Researcher: The target is a bacterial YgiT-type zinc finger domain-containing protein.

Target sequence: MNNQRKDLCSFCGGDGFEERRVDYLYSHDGSYLLVPNTPMEVCLACGMVYYDAAVLKEIERRFFAIQGHLEEPDEYLNVPTVAYA

Starting minibinder sequence: QKKHELKLKNGKYIISSEGISEEILKKGLEYNIEILKNSKDKEEIEEALEIIIFIIELLKEYYKLN

In silico complex, binder last:
């Protein structure tokens, strides 16, 4: 990423972006990986949100490595569930 | 299943799970239609079309749900 802003917002043409960090929830086939502090960008003019492809690819790689027992997650969380009838 | 993704030529992604509002979708549609009307750059036109299609799919989902 660079500061010169050759990348314009695809939705409004604005050139101002703000980097933020979010709790990203990746899901595949009923399994999940929570990724706190995932970087993303917000267009300051219109609010559109963008992710870097490399960030998403790394999350996906990490998910499948954990599912395949090649890597361990930092922790496991207990999450209560309720069915909506 | 209700998740839509679009990979942009600059290596960024848009993911629908961020709850893109109807207002933002309509603004993006308007902007990219202007690109189609005014641009002479083939790659710019092609991406604008992809974005328009992506927006239309999201608007279909929006109106189906409410």
């Amino acid at each position: 990423m660079n500061n010169q802003r050759k990348d314009l917002c695809s939705f409004c043409g604005g050139d101002g972006f703000e980097e933020r960090r979010v709790d990203y929830l990746y899901s595949h086939d009923g399994s999940y990986l929570l990724v706190p502090n995932t970087p993303m960008e917000v267009c300051l003019a219109c609010g559109m949100v963008y992710y870097d492809a490399a960030v998403l690819k790394e999350i996906e790689r990490r998910f499948f490595a954990i599912q395949g027992h090649l890597e361990e997650p930092d922790e496991y969380l207990n999450v209560p569930t309720v069915a909506y009838a | 299943q209700k998740k839509h993704e679009l990979k942009l030529k600059n290596g960024k992604y848009i993911i629908s799970s961020e709850g893109i509002s109807e207002e933002i979708l309509k603004k993006g549609l308007e902007y990219n239609i202007e690109i189609l009307k005014n641009s002479k750059d083939k790659e710019e036109i092609e991406e604008a079309l992809e974005i328009i299609i992506f927006i239309i799919e999201l608007l279909k989902e929006y109106y189906k749900l409410n």

Modeller: All structures and binding effects here are computed predictions, not measurements.

Researcher: The first variant combines K12W, I20F and G28Y. Binder Lys12 forms a salt bridge with target Glu41 and rests on Tyr50, binder Ile20 touches target Met48, and binder Gly28 grazes target Phe11. How does binding shift, if at all?

Modeller: Predicted binding shifts far downward, and no reliable complex emerges. The lost salt bridge or the added aromatic bulk could be responsible, but the mutations can't be separated here.

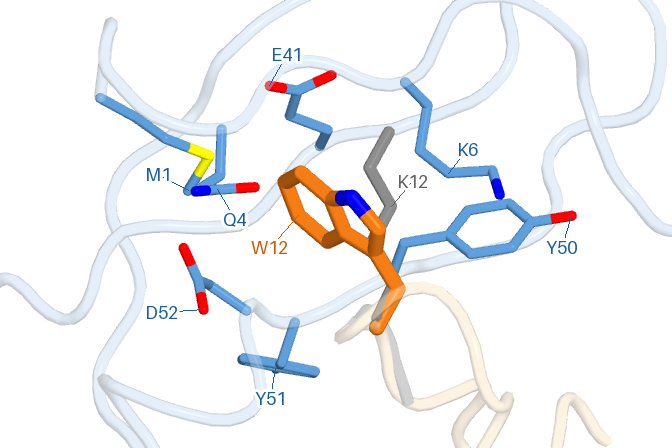
K12W near target Glu41 and Tyr50, with the old side chain gray, the new one orange and target residues blue. The close-ups each come from a single predicted structure, whose polar contacts are dashed; some don't hold up in repeat predictions, and the text doesn't count them.

Researcher: Ile55, in the binder's second helix, lies against target Phe11. Is I55A harmful or helpful?

Modeller: Neither, apparently: predicted binding is about the same, so the parent sequence stays. Alanine still reaches Phe11, which suggests the full isoleucine side chain isn't needed.

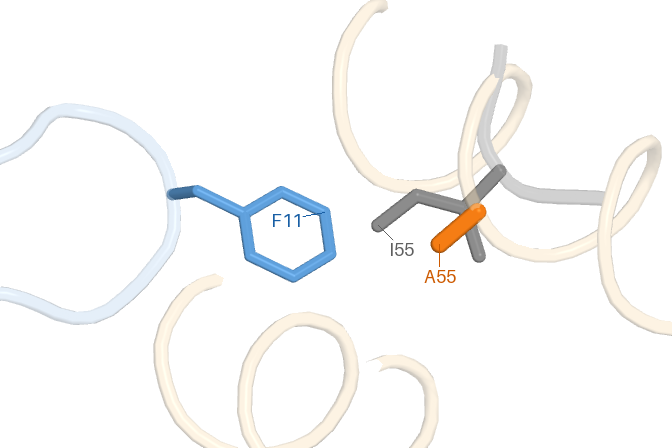
I55A beside target Phe11.

Researcher: Gly28, in the binder's first helix, only brushes target Phe11. Is binding preserved with G28A?

Modeller: No, it's predicted to fall sharply. Alanine contacts target Phe11 and Cys12, while binder Glu18 loses its hydrogen bond to target Tyr51 and binder Ile15 leaves target Tyr24 and Leu56. Other contacts form, but even a methyl group may disturb how this helix sits.

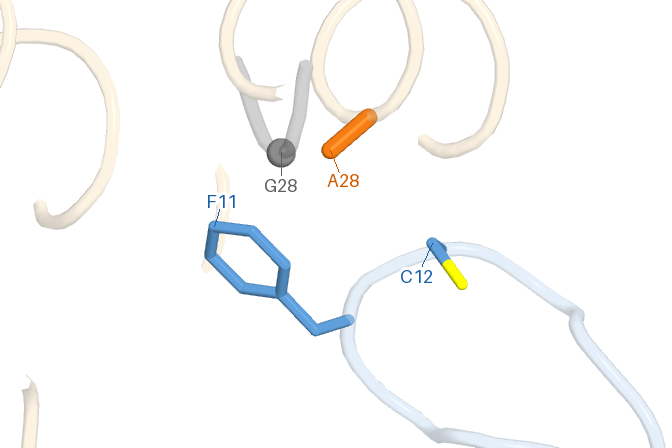
G28A beside target Phe11 and Cys12.

Researcher: Ile14, on the binder's second strand, nestles among target Phe11, Met48 and Tyr50. Does I14E leave affinity intact?

Modeller: No, predicted affinity drops steeply, with no dependable binding arrangement. This hydrophobic patch probably offers a carboxylate little in return for the water it must shed.

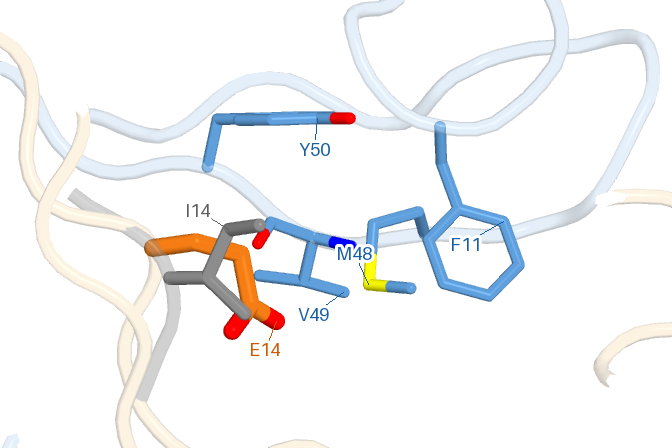
I14E with target Phe11, Met48, Val49 and Tyr50.

Researcher: Tyr31, in the binder's first helix, covers the target loop from Ser10 to Gly13. Does Y31Q leave binding intact?

Modeller: No, it badly impairs predicted binding, and the binder's placement becomes uncertain. Glutamine likely can't replace the broad, flat surface that the ring lays against the loop.

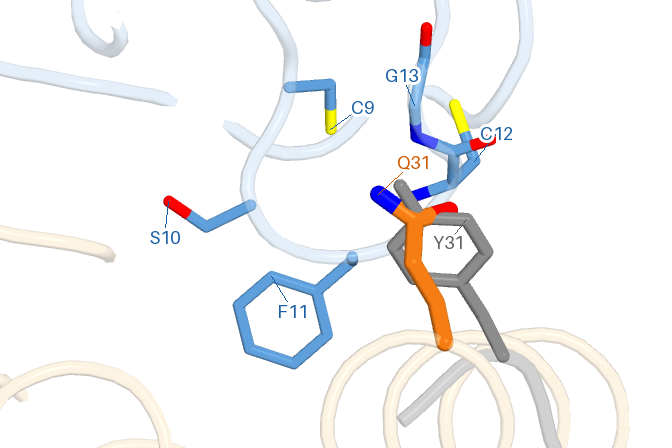
Y31Q beside target Cys9 through Gly13.

Researcher: Next come Y13N, I14R and E18V together. Binder Tyr13 pairs its backbone with target Tyr51 and touches Ala53 and Leu56. Binder Ile14 sits in the hydrophobic patch, and binder Glu18 touches target Val49 and hydrogen-bonds to Tyr51. Does the modelled complex tighten or loosen?

Modeller: It loosens greatly in the prediction, leaving no trustworthy pose. Making both strand positions polar may be costly, though no single mutation can be blamed.

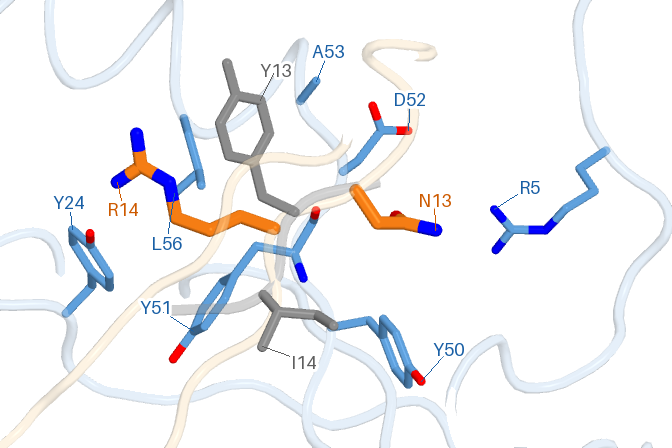
Y13N and I14R near target Tyr50, Tyr51, Ala53 and Leu56.

Researcher: Lys27, in the binder's first helix, leans on target Cys12 and Cys46. How does binding shift with K27F, if at all?

Modeller: Predicted binding hardly shifts, and the mutation isn't kept. Phenylalanine gives up those contacts and only skims target Phe11, so the lysine's contacts seem to contribute little.

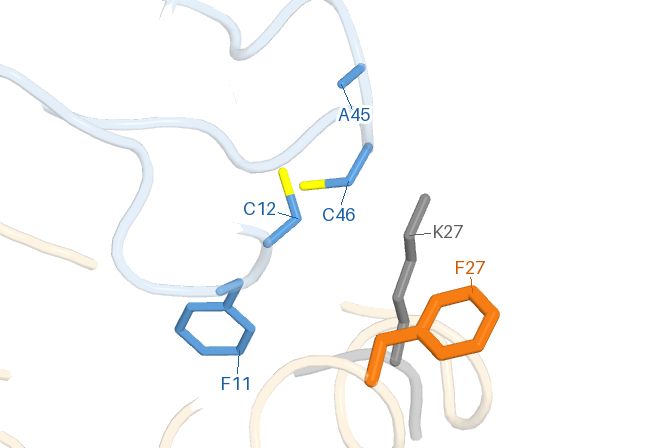
K27F with target Phe11, Cys12, Ala45 and Cys46.

Researcher: Back at binder Gly28, on the edge of target Phe11, is G28W harmful or helpful?

Modeller: Very harmful, according to the prediction, with no well-defined complex. Tryptophan probably needs more room than there is between the helix and the target loop.

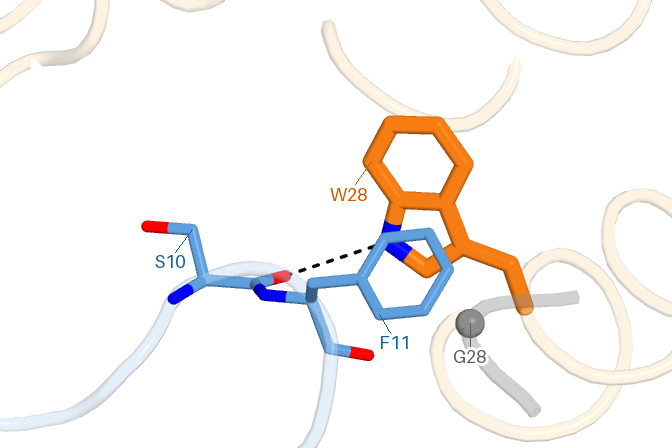
G28W beside target Ser10 and Phe11.

Researcher: Now take Y13W, I14K and G28M. Binder Tyr13 meets target Tyr51, Ala53 and Leu56, binder Ile14 meets target Phe11, Met48 and Tyr50, and the glycine scarcely reaches Phe11. Is binding preserved?

Modeller: No, predicted binding is reduced. Tryptophan keeps the tyrosine's contacts, lysine holds target Phe11 and Met48 but loses Tyr50, and methionine reaches target Phe11, Cys46 and Met48. Lysine's long hydrocarbon stem may partly stand in for isoleucine, but the individual effects are unresolved.

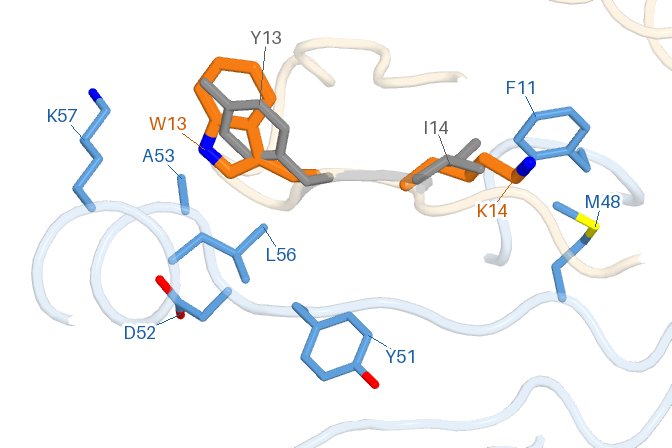
Y13W and I14K with target Phe11, Met48, Tyr51, Ala53 and Leu56.

Researcher: Does G28M alone, replacing that same glycine next to target Phe11, leave affinity intact?

Modeller: No, computed affinity drops a long way. Methionine again touches target Phe11, Cys46 and Met48, but the binder moves, its Glu18 losing target Tyr51 and its Ile24 losing target Phe11. The new contacts likely come at the expense of the close fit that glycine allows.

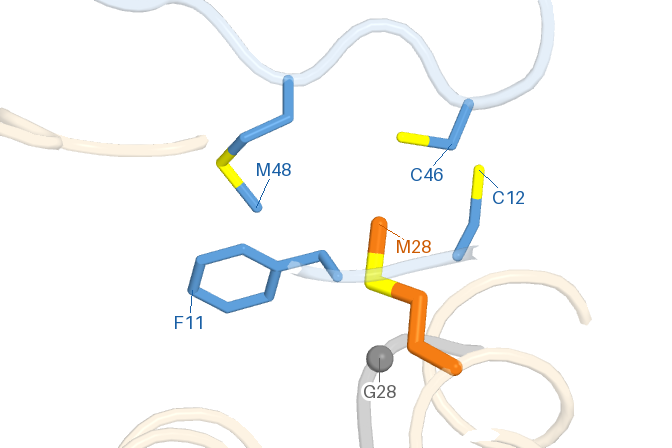
G28M with target Phe11, Cys12, Cys46 and Met48.

Researcher: Binder Tyr13 has that backbone hydrogen bond to target Tyr51 and lies against the target's helical Ala53 and Leu56. Does Y13V leave binding intact?

Modeller: Yes, and it improves predicted binding, so Y13V enters the parent sequence. Valine keeps the same partners, so the contacts alone don't explain the gain. Its compact, beta-branched side chain favors strands and may suit this nonpolar spot better.

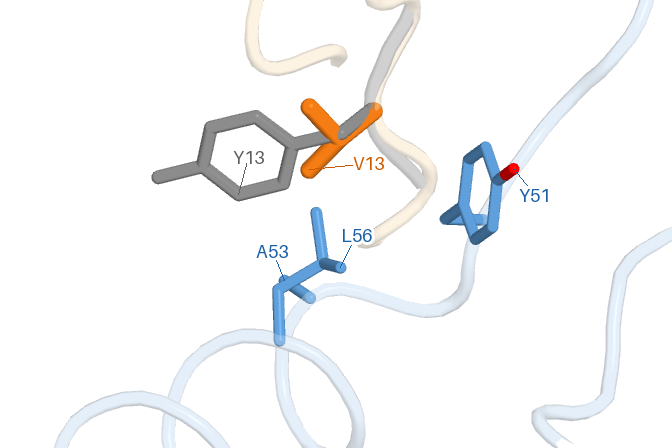
Y13V with target Tyr51, Ala53 and Leu56.

Researcher: Gly19, in a binder loop, has no lasting contact with the target. Does G19S tighten or loosen the modelled complex?

Modeller: Neither; the modelled complex is about as favorable as before, and the parent sequence keeps glycine. Serine doesn't engage the target either, which probably explains the indifference.

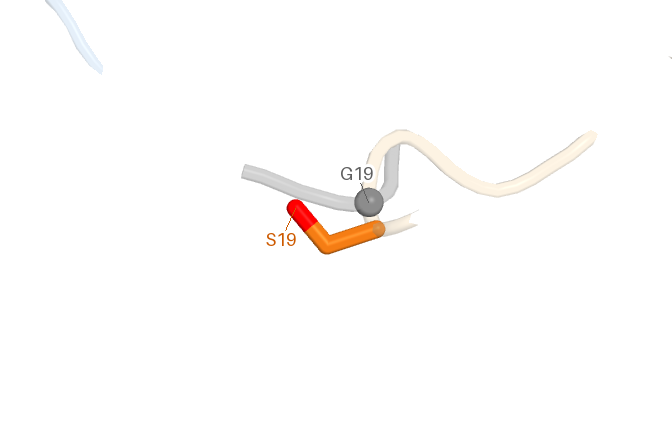
G19S, with no target residue near enough to be drawn.

Researcher: Gly11, on the binder's second strand, makes a backbone hydrogen bond with target Ala53. Which way, if any, does G11K shift binding?

Modeller: Downward, in the prediction. The new lysine takes over the salt bridge to target Glu41 and touches Tyr50 and Tyr51. The binder moves so that its Asn10 pairs with target Ala53 and its Lys12 with target Tyr51. The strand appears to have slipped by a residue into a less favorable register.

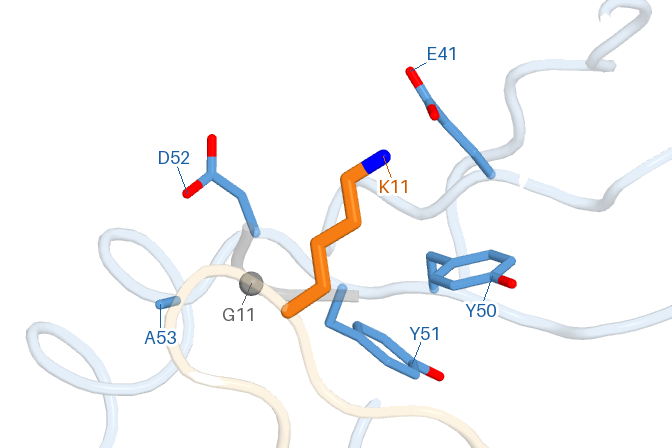
G11K near target Glu41, Tyr50, Tyr51 and Ala53, with the old binder laid onto the new pose.

Researcher: Binder Ile14 sits against target Phe11, Met48 and Tyr50. Is I14M harmful or helpful?

Modeller: Helpful, the prediction says, and I14M joins Y13V in the parent sequence. Methionine keeps those contacts and adds target Ser10. Binder Ile15 gains a backbone hydrogen bond with target Val49, and binder Asn32 bonds to the backbone of target Phe11, though some packing nearby is lost. A longer, flexible nonpolar chain may fill the patch while letting the strands pair more fully.

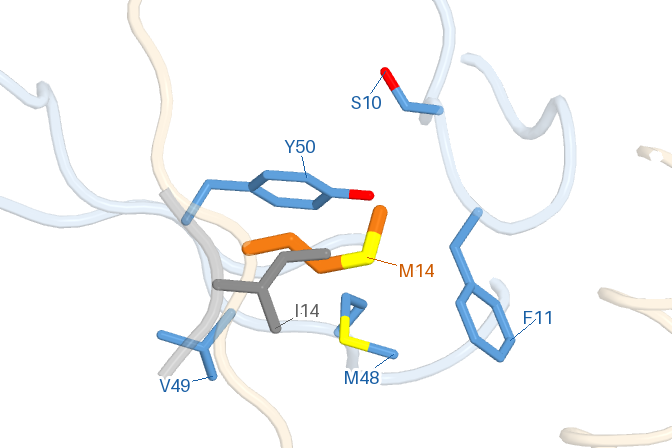
I14M with target Ser10, Phe11, Met48, Val49 and Tyr50.

Researcher: Binder Val13 pairs with target Tyr51 and touches Ala53 and Leu56. Is binding preserved in the V13T variant?

Modeller: No, it's predicted to weaken. Threonine retains the backbone bond and target Leu56 but loses Ala53. It has nearly valine's shape, with a hydroxyl replacing a methyl, so nonpolar character seems to matter here as well as branching.

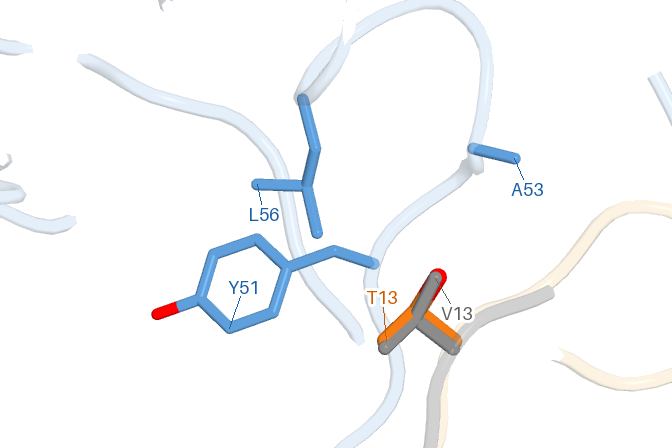
V13T with target Tyr51, Ala53 and Leu56.

Researcher: Consider K12E, I15L and F54L. Binder Lys12 now only skirts target Glu41 and Tyr50 through Ala53. Binder Ile15 pairs with target Val49 and touches Tyr51, and binder Phe54 grazes target Phe11. Is affinity left intact?

Modeller: No, expected affinity falls sharply, and no convincing pose remains. The new glutamate could repel target Glu41 or Asp52, but either of the other mutations might contribute.

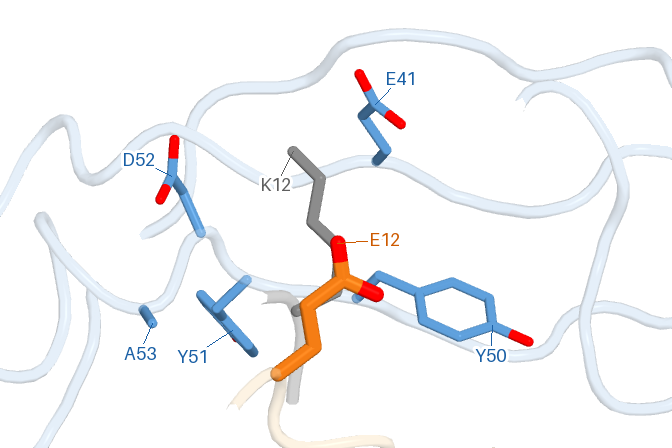
K12E near target Glu41 and Tyr50 through Ala53.

Researcher: Another variant combines E5A, I15T and S16P. In the binder's loops, Glu5 brushes target Tyr24 and Ser16 brushes target Met48. Binder Ile15 has its bond to target Val49 and its contact with Tyr51. Do these leave binding intact?

Modeller: Yes, and predicted binding improves, so all three enter the parent sequence. Proline settles against target Met48, threonine keeps the Val49 backbone bond but loses Tyr51, and alanine makes no steady contact. Proline may add packing and stiffen the loop, but its share of the gain isn't isolated.

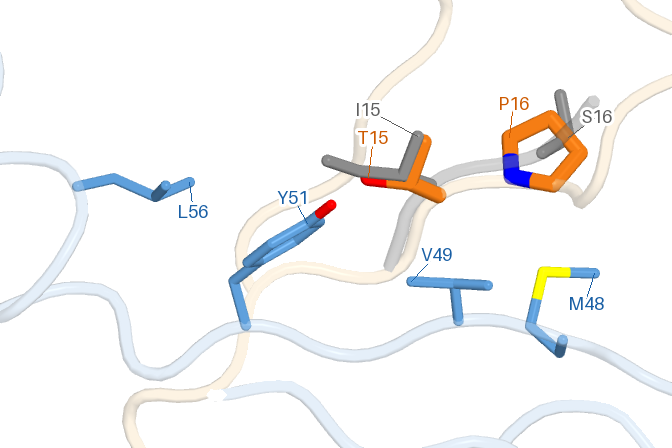
I15T and S16P with target Met48, Val49, Tyr51 and Leu56.

Researcher: Asn32, in the binder's first helix, hydrogen-bonds to the backbone of target Phe11. Does N32Q tighten or loosen the modelled complex?

Modeller: Neither; modelled binding is essentially unchanged, so asparagine stays. Glutamine bonds to the backbones of target Ser10 and Phe11, but the cost of ordering a longer side chain may offset that gain.

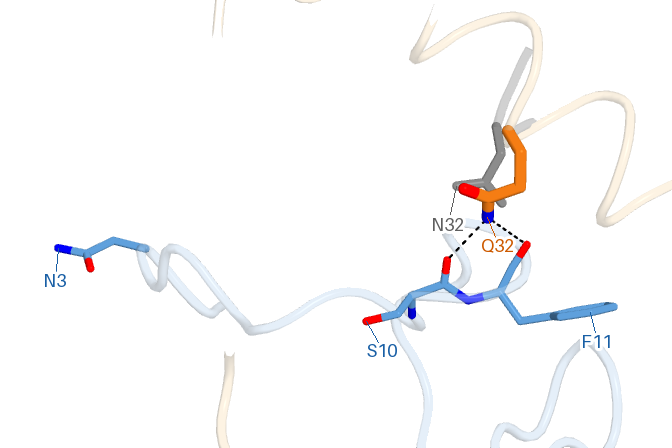
N32Q with target Asn3, Ser10 and Phe11.

Researcher: Which design is best overall?

Modeller: The one carrying E5A, Y13V, I14M, I15T and S16P. It is predicted to bind far better than the start, with a confidently modelled interface.

Final sequence: QKKHALKLKNGKVMTPSEGISEEILKKGLEYNIEILKNSKDKEEIEEALEIIIFIIELLKEYYKLN

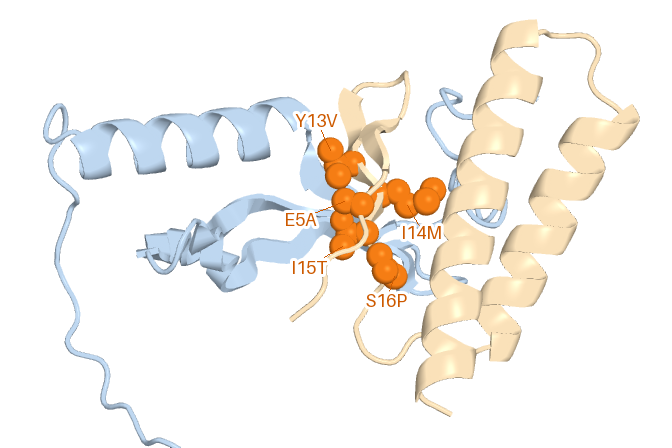
The whole final complex, with the target pale blue, the binder pale orange and side chains that differ from the start as orange spheres.

Researcher: What does this target want from a binder?

Modeller: The predictions favor a strand paired along the target's backbone, with binder Gly11, Val13 and Thr15 bonding to target Ala53, Tyr51 and Val49 respectively. Binder position 13 does best with a compact nonpolar side chain against target Ala53 and Leu56, and position 14 with a flexible hydrophobic one among target Phe11, Met48 and Tyr50. Binder Lys12 adds a salt bridge to target Glu41 and binder Pro16 rests on target Met48, though neither position is varied alone.

Against the target loop around Phe11, they favor glycine at binder position 28, tyrosine's ring at 31 and a hydrogen-bonding amide at 32. Binder positions 19, 27 and 55 tolerate the substitutions tried. The predictions argue against any added bulk at 28, glutamate at 14, trading the nonpolar surface at 13 or 31 for a polar group, and a lysine at 11 that can draw the strand out of register.